# Side-chain swaps in a minibinder against a Chloroflexota histidine phosphatase family protein

Target sequence: MIHKDFICELYFIRHGESESNATPGLASGTNYDAPLTDRGHQQAKLLGQRFRVEGIEFDRIYSSTMIRAIQTTQNMLSDMGDSNRKFDTISELIEQQIPGWRGVPLEEAIPIEIKAYREEKGSDFVGPDGESIREVQRRATSWLEDELIYNRKLCENPQSLKIAIVSHGNTMRSIFHYIMGFDQRLIYKIGVDNTSIFRFIFNAQGWSVVCMNDSAHLKTKSSGTFEIRS

Starting binder: MFRRIKFVLRMVDSAVRNGDNFSRDDFEFFIELLRRYRPIIARLIRESSGEDREIAESYYRRRKRLYKELLRRKREAEKS

Predicted complex (target, then binder):
């Protein structure tokens, strides 16, 4: 089914800082479609500059339909020198939706008792009127399977593809759980920085993990000082 | 405090409405959560006046209703 010379390298990228990330009291995963902050735009441009310097070109580019992911993709492509490049927007890649947390400061929505409970439940935790991570995983990985890794027209050919997928923290965590099969109670314990890169390879031998949470493009160069940006 | 109580009650209300997705142990967690909030809401009532007090009193009634419903859900989960 999968050609022995088929290789698919996947770059999962979290969107840049959004207004909901920067504003105390806005929980992610609501219906509010927050745009990038100025800092978020700059993070995405730094990502694009990094890809350009590293000589990375993508054969396919996918983004969540949420504006912060689209803006991240646009800024990345602009600084890669590819501003006119078209990309697909995918509704299956939107962030975990928890409507009952809409407009709630995170500290107020998740008191210590609920935080411990959520960590114990892992991917099975269900916020008010929301999706569990398990449900997010189903929609995101169904897309991934149909579009890429179980797409016969794609996988039956000897080819090497480099693919960008711009999405969100919890959606990406759900995909990582699908790929790696770790204890589902670790799902909320995976660090996912804005514009960070998670690289995986898929081929006839299955999945390989190349790197996790790589945000090196956000670090200020040292001249006697070292600043970490996320 | 009002927003925190409101959202805790929303979480429990959602769990009650979508009970098939929750275990006996989940309902026990929610029962204990609402037990902890009973004195918090009672204090809020004593310390509030006007519209704020009316809101706090509505939270007390809602908590009481949800608590009874959680007990029912826990018993149903124990039978399955």
């Amino acid at each position: 089914m999968i050609h022995k010379d088929f290789i698919c390298e996947l770059y999962f990228i979290r969107h840049g800082e959004s207004e909901s990330n920067a504003t105390p009291g806005l929980a992610s995963g609501t219906n509010y479609d927050a745009p990038l902050t100025d800092r978020g735009h700059q993070q995405a441009k730094l990502l694009g500059q990094r890809f350009r310097v590293e000589g990375i070109e993508f054969d396919r580019i996918y983004s969540s339909t949420m504006i912060r992911a689209i803006q991240t993709t646009q800024n990345m492509l602009s600084d890669m020198g590819d501003s006119n490049r078209k990309f697909d927007t995918i509704s299956e890649l939107i962030e975990q939706q928890i409507p009952g947390w809409r407009g709630v400061p995170l500290e107020e929505a998740i008191p210590i008792e609920i935080k411990a409970y959520r960590e114990e439940k892992g991917s099975d935790f269900v916020g008010p009127d929301g999706e569990s991570i398990r449900e997010v995983q189903r929609r995101a990985t169904s897309w991934l399977e149909d579009e890429l890794i179980y797409n016969r027209k794609l996988c039956e050919n000897p080819q090497s593809l480099k693919i960008a997928i711009v999405s969100h923290g919890n959606t990406m965590r759900s995909i990582f759980h699908y790929i790696m099969g770790f204890d589902q109670r670790l799902i909320y314990k995976i660090g996912v920085d804005n514009t960070s890169i998670f690289r995986f390879i898929f081929n006839a031998q299955g999945w390989s993990v190349v790197c996790m949470n790589d945000s090196a493009h956000l670090k200020t160069k040292s001249s006697g000082t070292f600043e970490i940006r996320s | 405090m009002f927003r925190r109580i409101k959202f805790v009650l929303r979480m429990v209300d959602s769990a009650v409405r979508n009970g098939d997705n929750f275990s006996r142990d989940d309902f026990e967690f929610f029962i204990e959560l609402l037990r902890r909030y009973r004195p918090i809401i009672a204090r809020l009532i004593r310390e509030s006046s006007g519209e704020d007090r009316e809101i706090a009193e509505s939270y007390y009634r809602r908590r009481k209703r949800l608590y009874k419903e959680l007990l029912r859900r826990k018993r149903e989960a124990e039978k399955s």

The target is a histidine phosphatase family protein from Chloroflexota, possibly just one domain of it. The 80-residue binder meets it with helices 1 and 2. The site offers nonpolar surface at the target's V104, P111, I114, Y117, F125 and P128, interspersed with its acidic E108, E113 and D129 and basic K121.

All structures and binding effects here are computed predictions, not measurements. Each mutant is built on the current lead, initially the starting binder, and compared with it.

## The two helices along the site

For the R4K+R17Y+F30Y mutant, binding probably deteriorates sharply. In the lead, R4 lies against the target's P111, R17 forms a salt bridge with its D129, and F30 rests on its Y117. The mutant has no reliable pose, so its contacts are unknown. Tyrosine cannot replace the charge at 17, but that is only one possible cause.

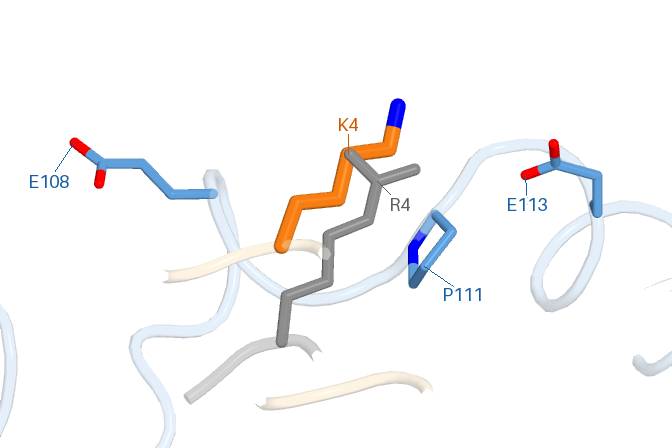
R4K near the target's E108, P111 and E113, with the old side chain gray, the new one orange and target residues blue. Each close-up shows one of several predicted models, with close polar atoms joined by dashes; a bond that most other predictions lack is treated as absent in the text.

In the modelled complex, R3Q+S23T binds less favorably than the current lead. Glutamine removes the charge that pairs R3 with the target's E108, while the binder's loop residue S23 has no lasting contact to lose. The placement is uncertain, and neither swap can be singled out.

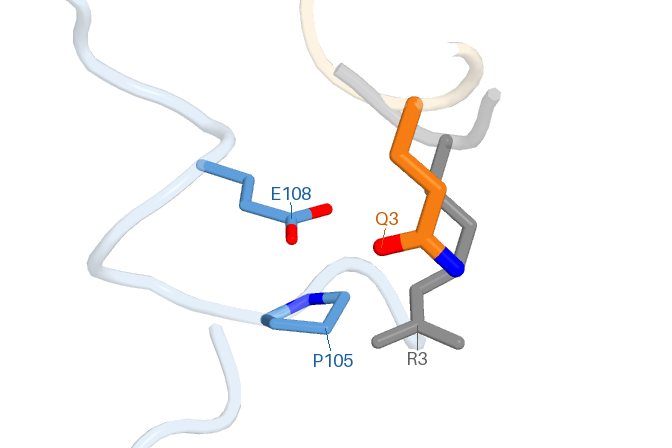
R3Q beside the target's P105 and E108.

The prediction for R4K+F7I+I55Q is weakened binding. The first two swaps alter helix 1 where it covers the target's P111 and V104, replacing a flat ring with a branched chain at 7. I55, in helix 3, makes no regular target contact. Without a dependable pose, the cause stays open.

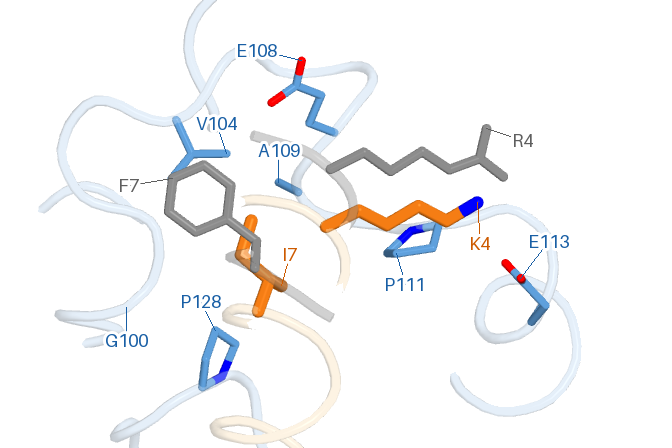
F7I and R4K near the target's V104, E108, P111 and E113.

With F22H+F29W, predicted binding comes out far weaker. The binder's F22 only grazes the target's Y117 and V126, but F29 sits against its E113, I114 and Y117. Tryptophan may be too bulky there, or histidine may unsettle the binder's loop. The complex is too uncertain to tell.

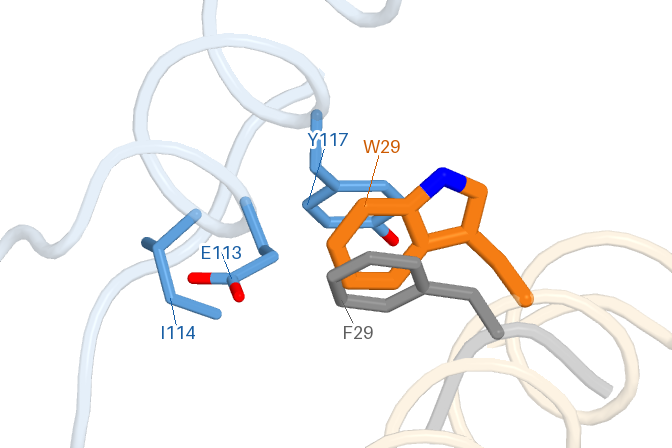
F29W beside the target's E113, I114 and Y117.

In the R3Q+R36E mutant, modelled recognition of the target is about the same. Q3 gives up the salt bridge to the target's E108 and leans on its P105. E36 turns a salt bridge with the target's E113 into a meeting of like charges. Neither bridge seems essential here, perhaps because water screens these charges. The swaps are not kept.

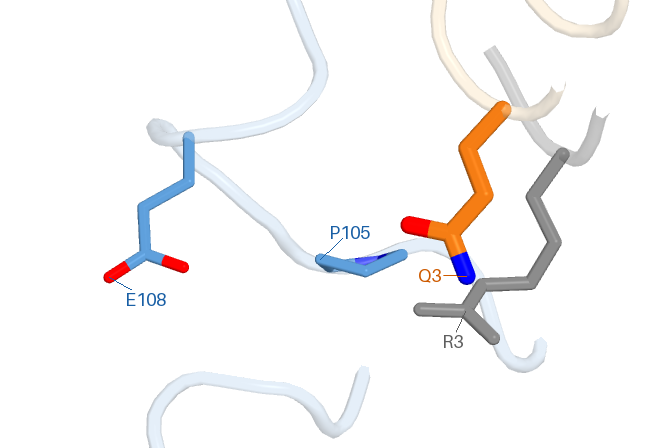
R3Q with the target's P105 and E108.

For D26Y+Y37W, binding is expected to fall steeply. The binder's D26 hydrogen-bonds to the target's Y117 and pairs with its K121, a dual role that a large neutral ring cannot reproduce. Y37, which merely brushes the target's P111, also grows. No trustworthy pose emerges to separate the effects.

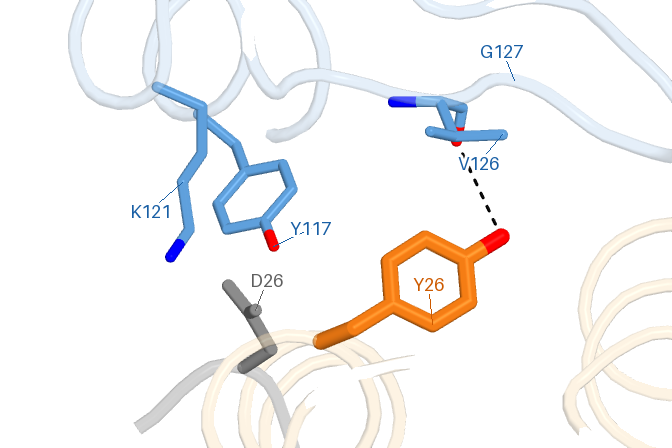
D26Y near the target's Y117, K121, V126 and G127.

## Helix 1 and the acidic side chains facing it

In the modelled complex, F7V+D20E binds more favorably and becomes the current lead. V7 keeps phenylalanine's contact with the target's V104 and adds its A109, while the binder's residue 20 has no stable partner before or after. The binder's Y37 now meets the target's E113 and hydrogen-bonds to it. A smaller residue at 7 may let the helices settle differently, though D20E could contribute.

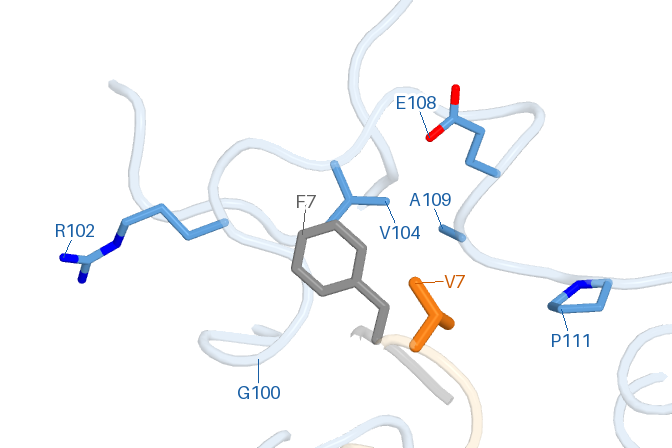
F7V among the target's V104, A109 and P111.

The call for R4L+R10H is a large predicted loss. In this lead, R4 touches the target's P111 and pairs with its E113, while R10 lies along its G100 and P128 and hydrogen-bonds to the G100 backbone. Both replacements are shorter and lack a full positive charge, which plausibly suits this acidic surface poorly. Their placement is unresolved.

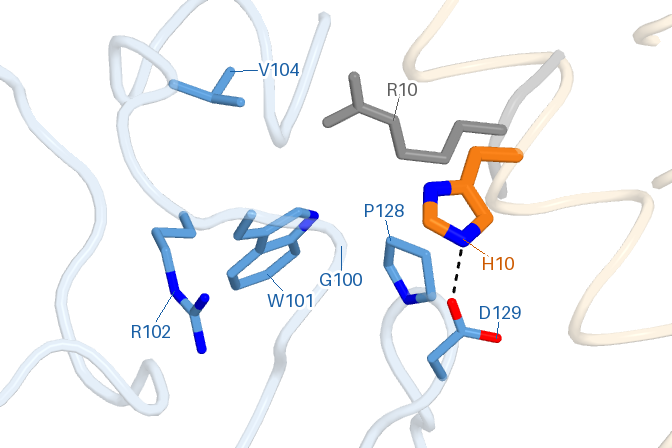
R10H near the target's G100, P128 and D129.

With R17Y+R36V, computed binding comes out much weaker, with no settled pose. Y17 cannot keep the salt bridge to the target's D129, and V36 shortens a side chain that rests on its E113. Since glutamate is tolerated at 36 in an earlier mutant, suspicion leans toward R17Y, without proof.

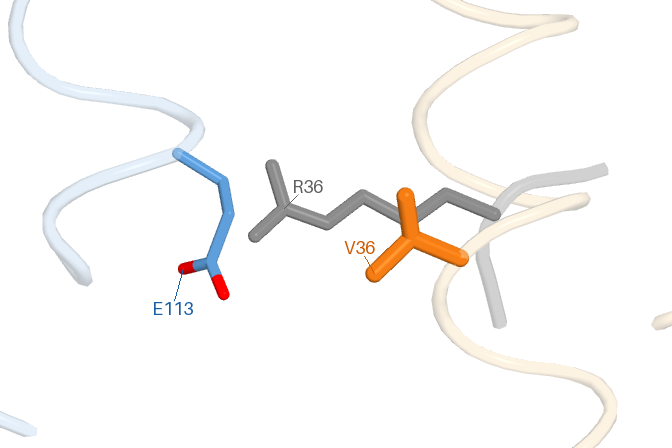
R36V beside the target's E113.

When R3Q+R36E is made on the current lead, predicted recognition is essentially intact. Q3 touches the target's V104 and E108, where R3 touches P105 and forms the E108 salt bridge. E36 again sits near the like charge of the target's E113, and the binder's F22 loses the target's V126. The contacts do not explain why this costs so little. The lead stays.

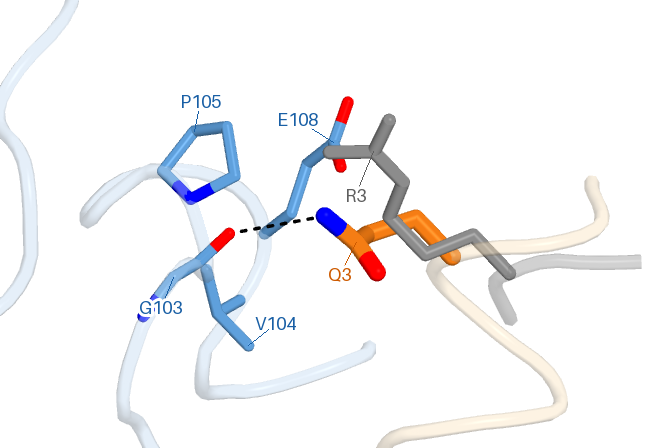
R3Q near the target's V104, P105 and E108.

For R4F+R17Y, binding probably drops a long way, and the pose cannot be trusted. Rings replace the arginines that pair with the target's E113 and D129, removing positive charge at both ends of helix 1. Every mutant carrying R17Y so far fares much worse, although it is always accompanied by other swaps.

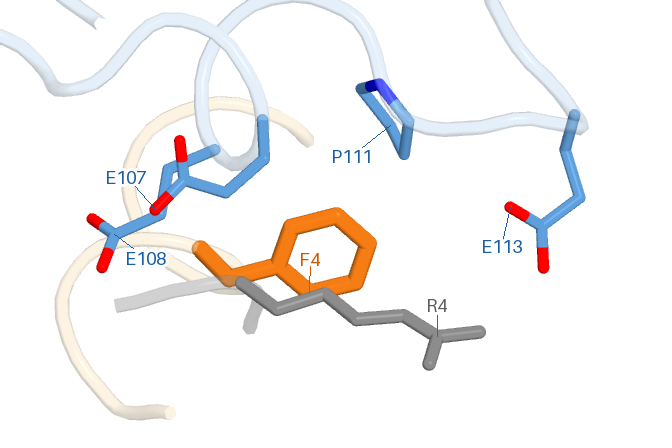
R4F near the target's E108, P111 and E113.

## The target's loop around V126

In the modelled complex, A15N+N18K binds far more favorably and takes over as lead. Originally, the binder's A15 has no steady partner and N18 only skims the target's D129. Now N15 and K18 both lie against the target's V126. N15 hydrogen-bonds to the V126 backbone, while K18 bonds to the target's G130 backbone and forms a salt bridge with its E135.

The binder's R10 also trades its G100 hydrogen bond for a salt bridge with the target's D129, while V7 leaves the target's A109. Longer polar side chains appear to anchor helix 1 to backbone groups that the loop leaves available, with the credit shared between the swaps.

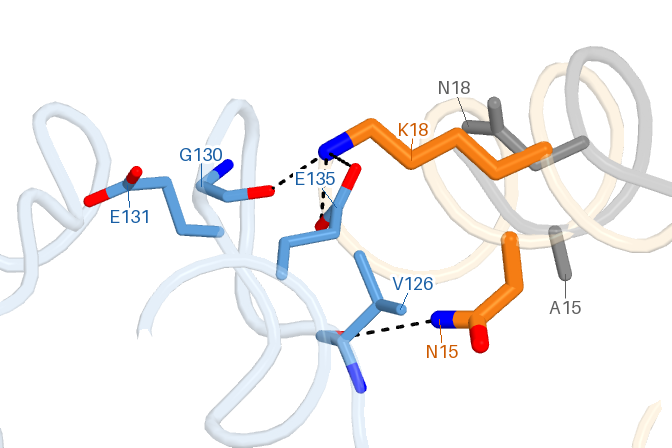
N18K and A15N with the target's V126, G130, E131 and E135, the old binder laid onto the new pose.

The prediction for N15E+R17Q+F29M is greatly weakened binding. E15 keeps the bond to the target's V126 backbone and adds contacts with its Y117 and F125, and M29 still covers its I114 and Y117. However, Q17 loses the target's D129, the binder's D26 and Y37 lose their hydrogen bonds, and its E20 approaches the target's acidic D124. Added contacts may not repay a more negative binder face and a partly buried glutamate.

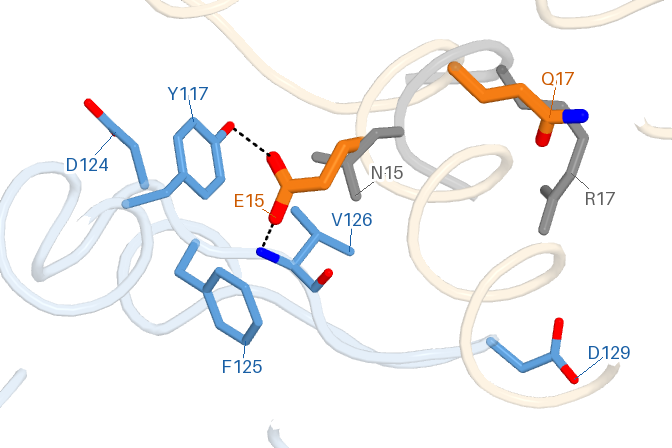
N15E and R17Q near the target's Y117, F125, V126 and D129.

With S14L+Y37W, predicted binding comes out far weaker. Both swaps remove a hydroxyl: S14 hydrogen-bonds to the target's D129 backbone, and Y37 to its E113. The bulkier replacements may crowd these spots, but no credible pose is available to check.

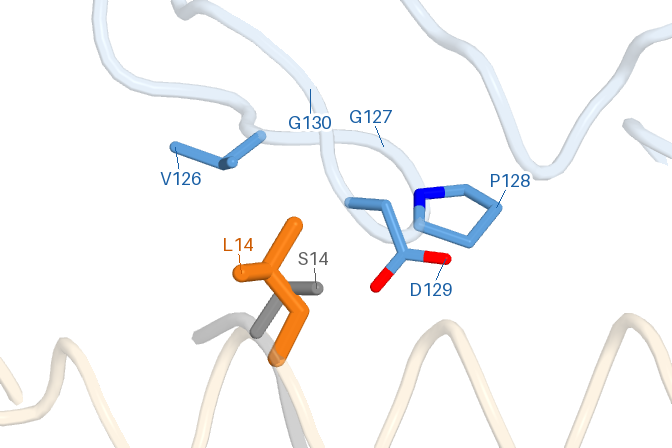
S14L beside the target's loop from V126 to G130.

## The surface from V104 to Y117

In the R3M+F30I mutant, modelled recognition is much poorer. M3 keeps the target's V104 but loses its P105 and the E108 salt bridge. I30 scarcely reaches the target's Y117, and the binder's R4 switches from the target's E113 to E108. Because neutral Q3 can be tolerated, losing the ring-to-ring contact at 30 is a plausible cause, though it is not isolated.

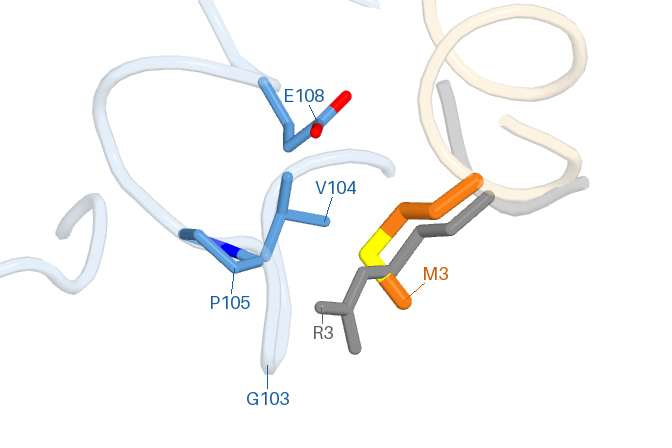
R3M near the target's V104, P105 and E108.

For R4K+Y59N+R62E, binding probably improves, and this becomes the current lead. K4 preserves arginine's contact with the target's P111 and salt bridge with its E113, and adds contact with its E108. The binder's V8 gains the target's P111 and M11 its F125, while R17 loses the D129 salt bridge, which is evidently dispensable here. Positions 59 and 62 in helix 3 have no steady target contact either way. R4K also occurs in two weaker mutants, so the gain may depend on context or on indirect effects from helix 3.

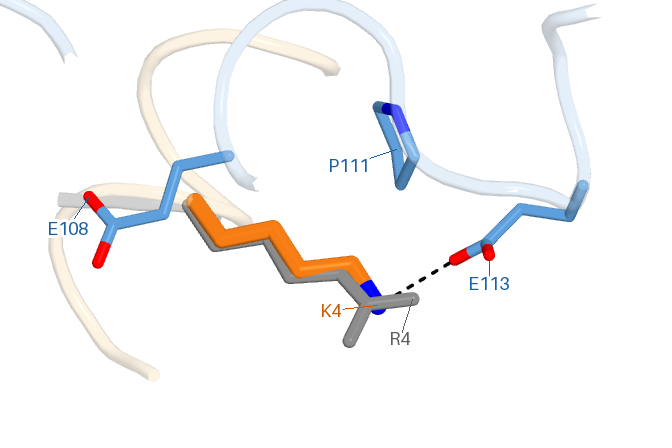
R4K with the target's E108, P111 and E113.

In the modelled complex, N15G+L33F binds much less favorably. G15 loses the hydrogen bond to the target's V126 and hardly touches it, while F33 meets the target's E113 and I114 as leucine does. The binder's V8, R10 and S14 also lose contacts. Glycine may loosen helix 1, and the larger ring may push the partners apart.

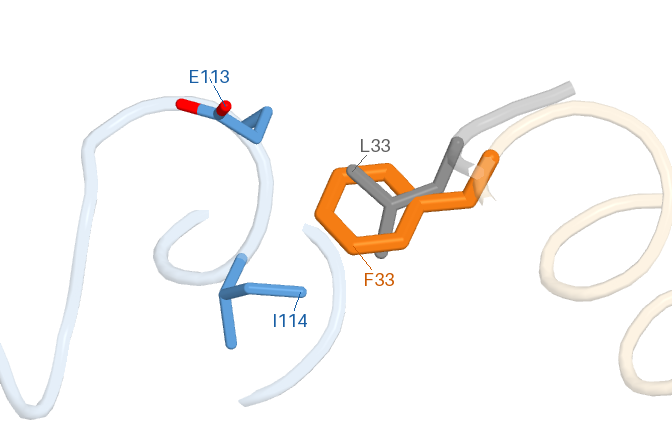
L33F against the target's E113 and I114.

The call for R3K+L33Y is another large predicted loss. K3 stays positive but loses the target's P105 and E108, only grazing its G103 and V104. Y33 still meets the target's E113 and I114, and the binder's R36 gains a salt bridge to E113, but K4 loses that bridge, and both K4 and V8 leave the target's P111. Both aromatic swaps at 33 accompany the loss of V8's contact, suggesting that a ring there displaces helix 1.

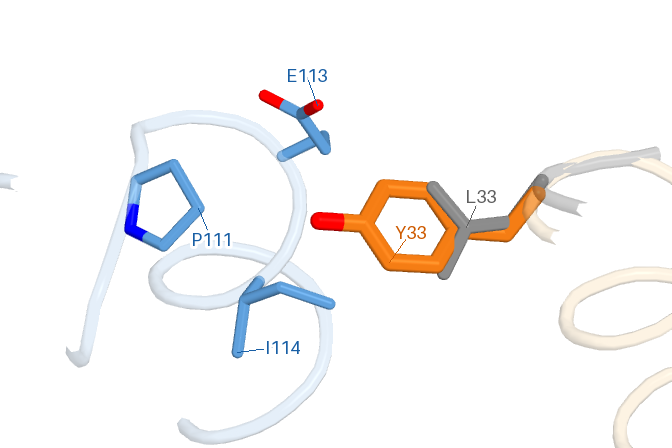
L33Y near the target's P111, E113 and I114.

## The whole interface

The best design overall carries R4K+F7V+A15N+N18K+D20E+Y59N+R62E. It is predicted to bind far better than the starting binder, with a confidently modelled interface.

Final binder: MFRKIKVVLRMVDSNVRKGENFSRDDFEFFIELLRRYRPIIARLIRESSGEDREIAESNYRERKRLYKELLRRKREAEKS

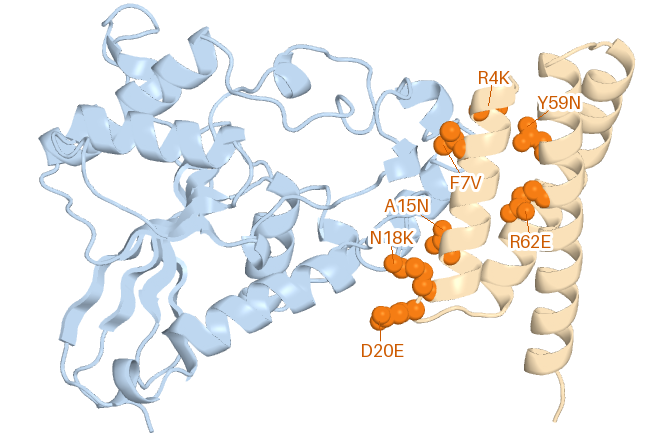
The final complex, with the target pale blue, the binder pale orange and side chains that differ from the start as orange spheres.

The predictions favor a nonpolar center with polar anchors around it. The binder's V7 and V8 cover the target's V104 and P111, while M11, F29, F30 and L33 cover its I114, Y117, F125 and P128. Compact aliphatic side chains appear to suit 7 and 33, and phenylalanine suits 29 and 30.

The largest predicted gain comes at the target's V126–G130 loop, where the favored binder has a small hydroxyl at 14, a neutral amide at 15 and a lysine at 18 reaching the target's E135. Positive side chains at binder positions 3, 4 and 10 face the target's E108, E113 and D129. The binder's D26 engages the target's Y117 and K121, and Y37 its E113. In the final model, the binder's E20 also pairs with the target's R134 and R138, despite the nearby D124, which the binder's N21 hydrogen-bonds.

The predictions argue against bulkier residues at binder positions 14, 26, 29, 33 and 37, glycine or glutamate at 15, and stripping positive charge from 4, 10 or 17. The charges at 3 and 36 seem more negotiable. These preferences all come from combined swaps, so each remains an inference about the individual position.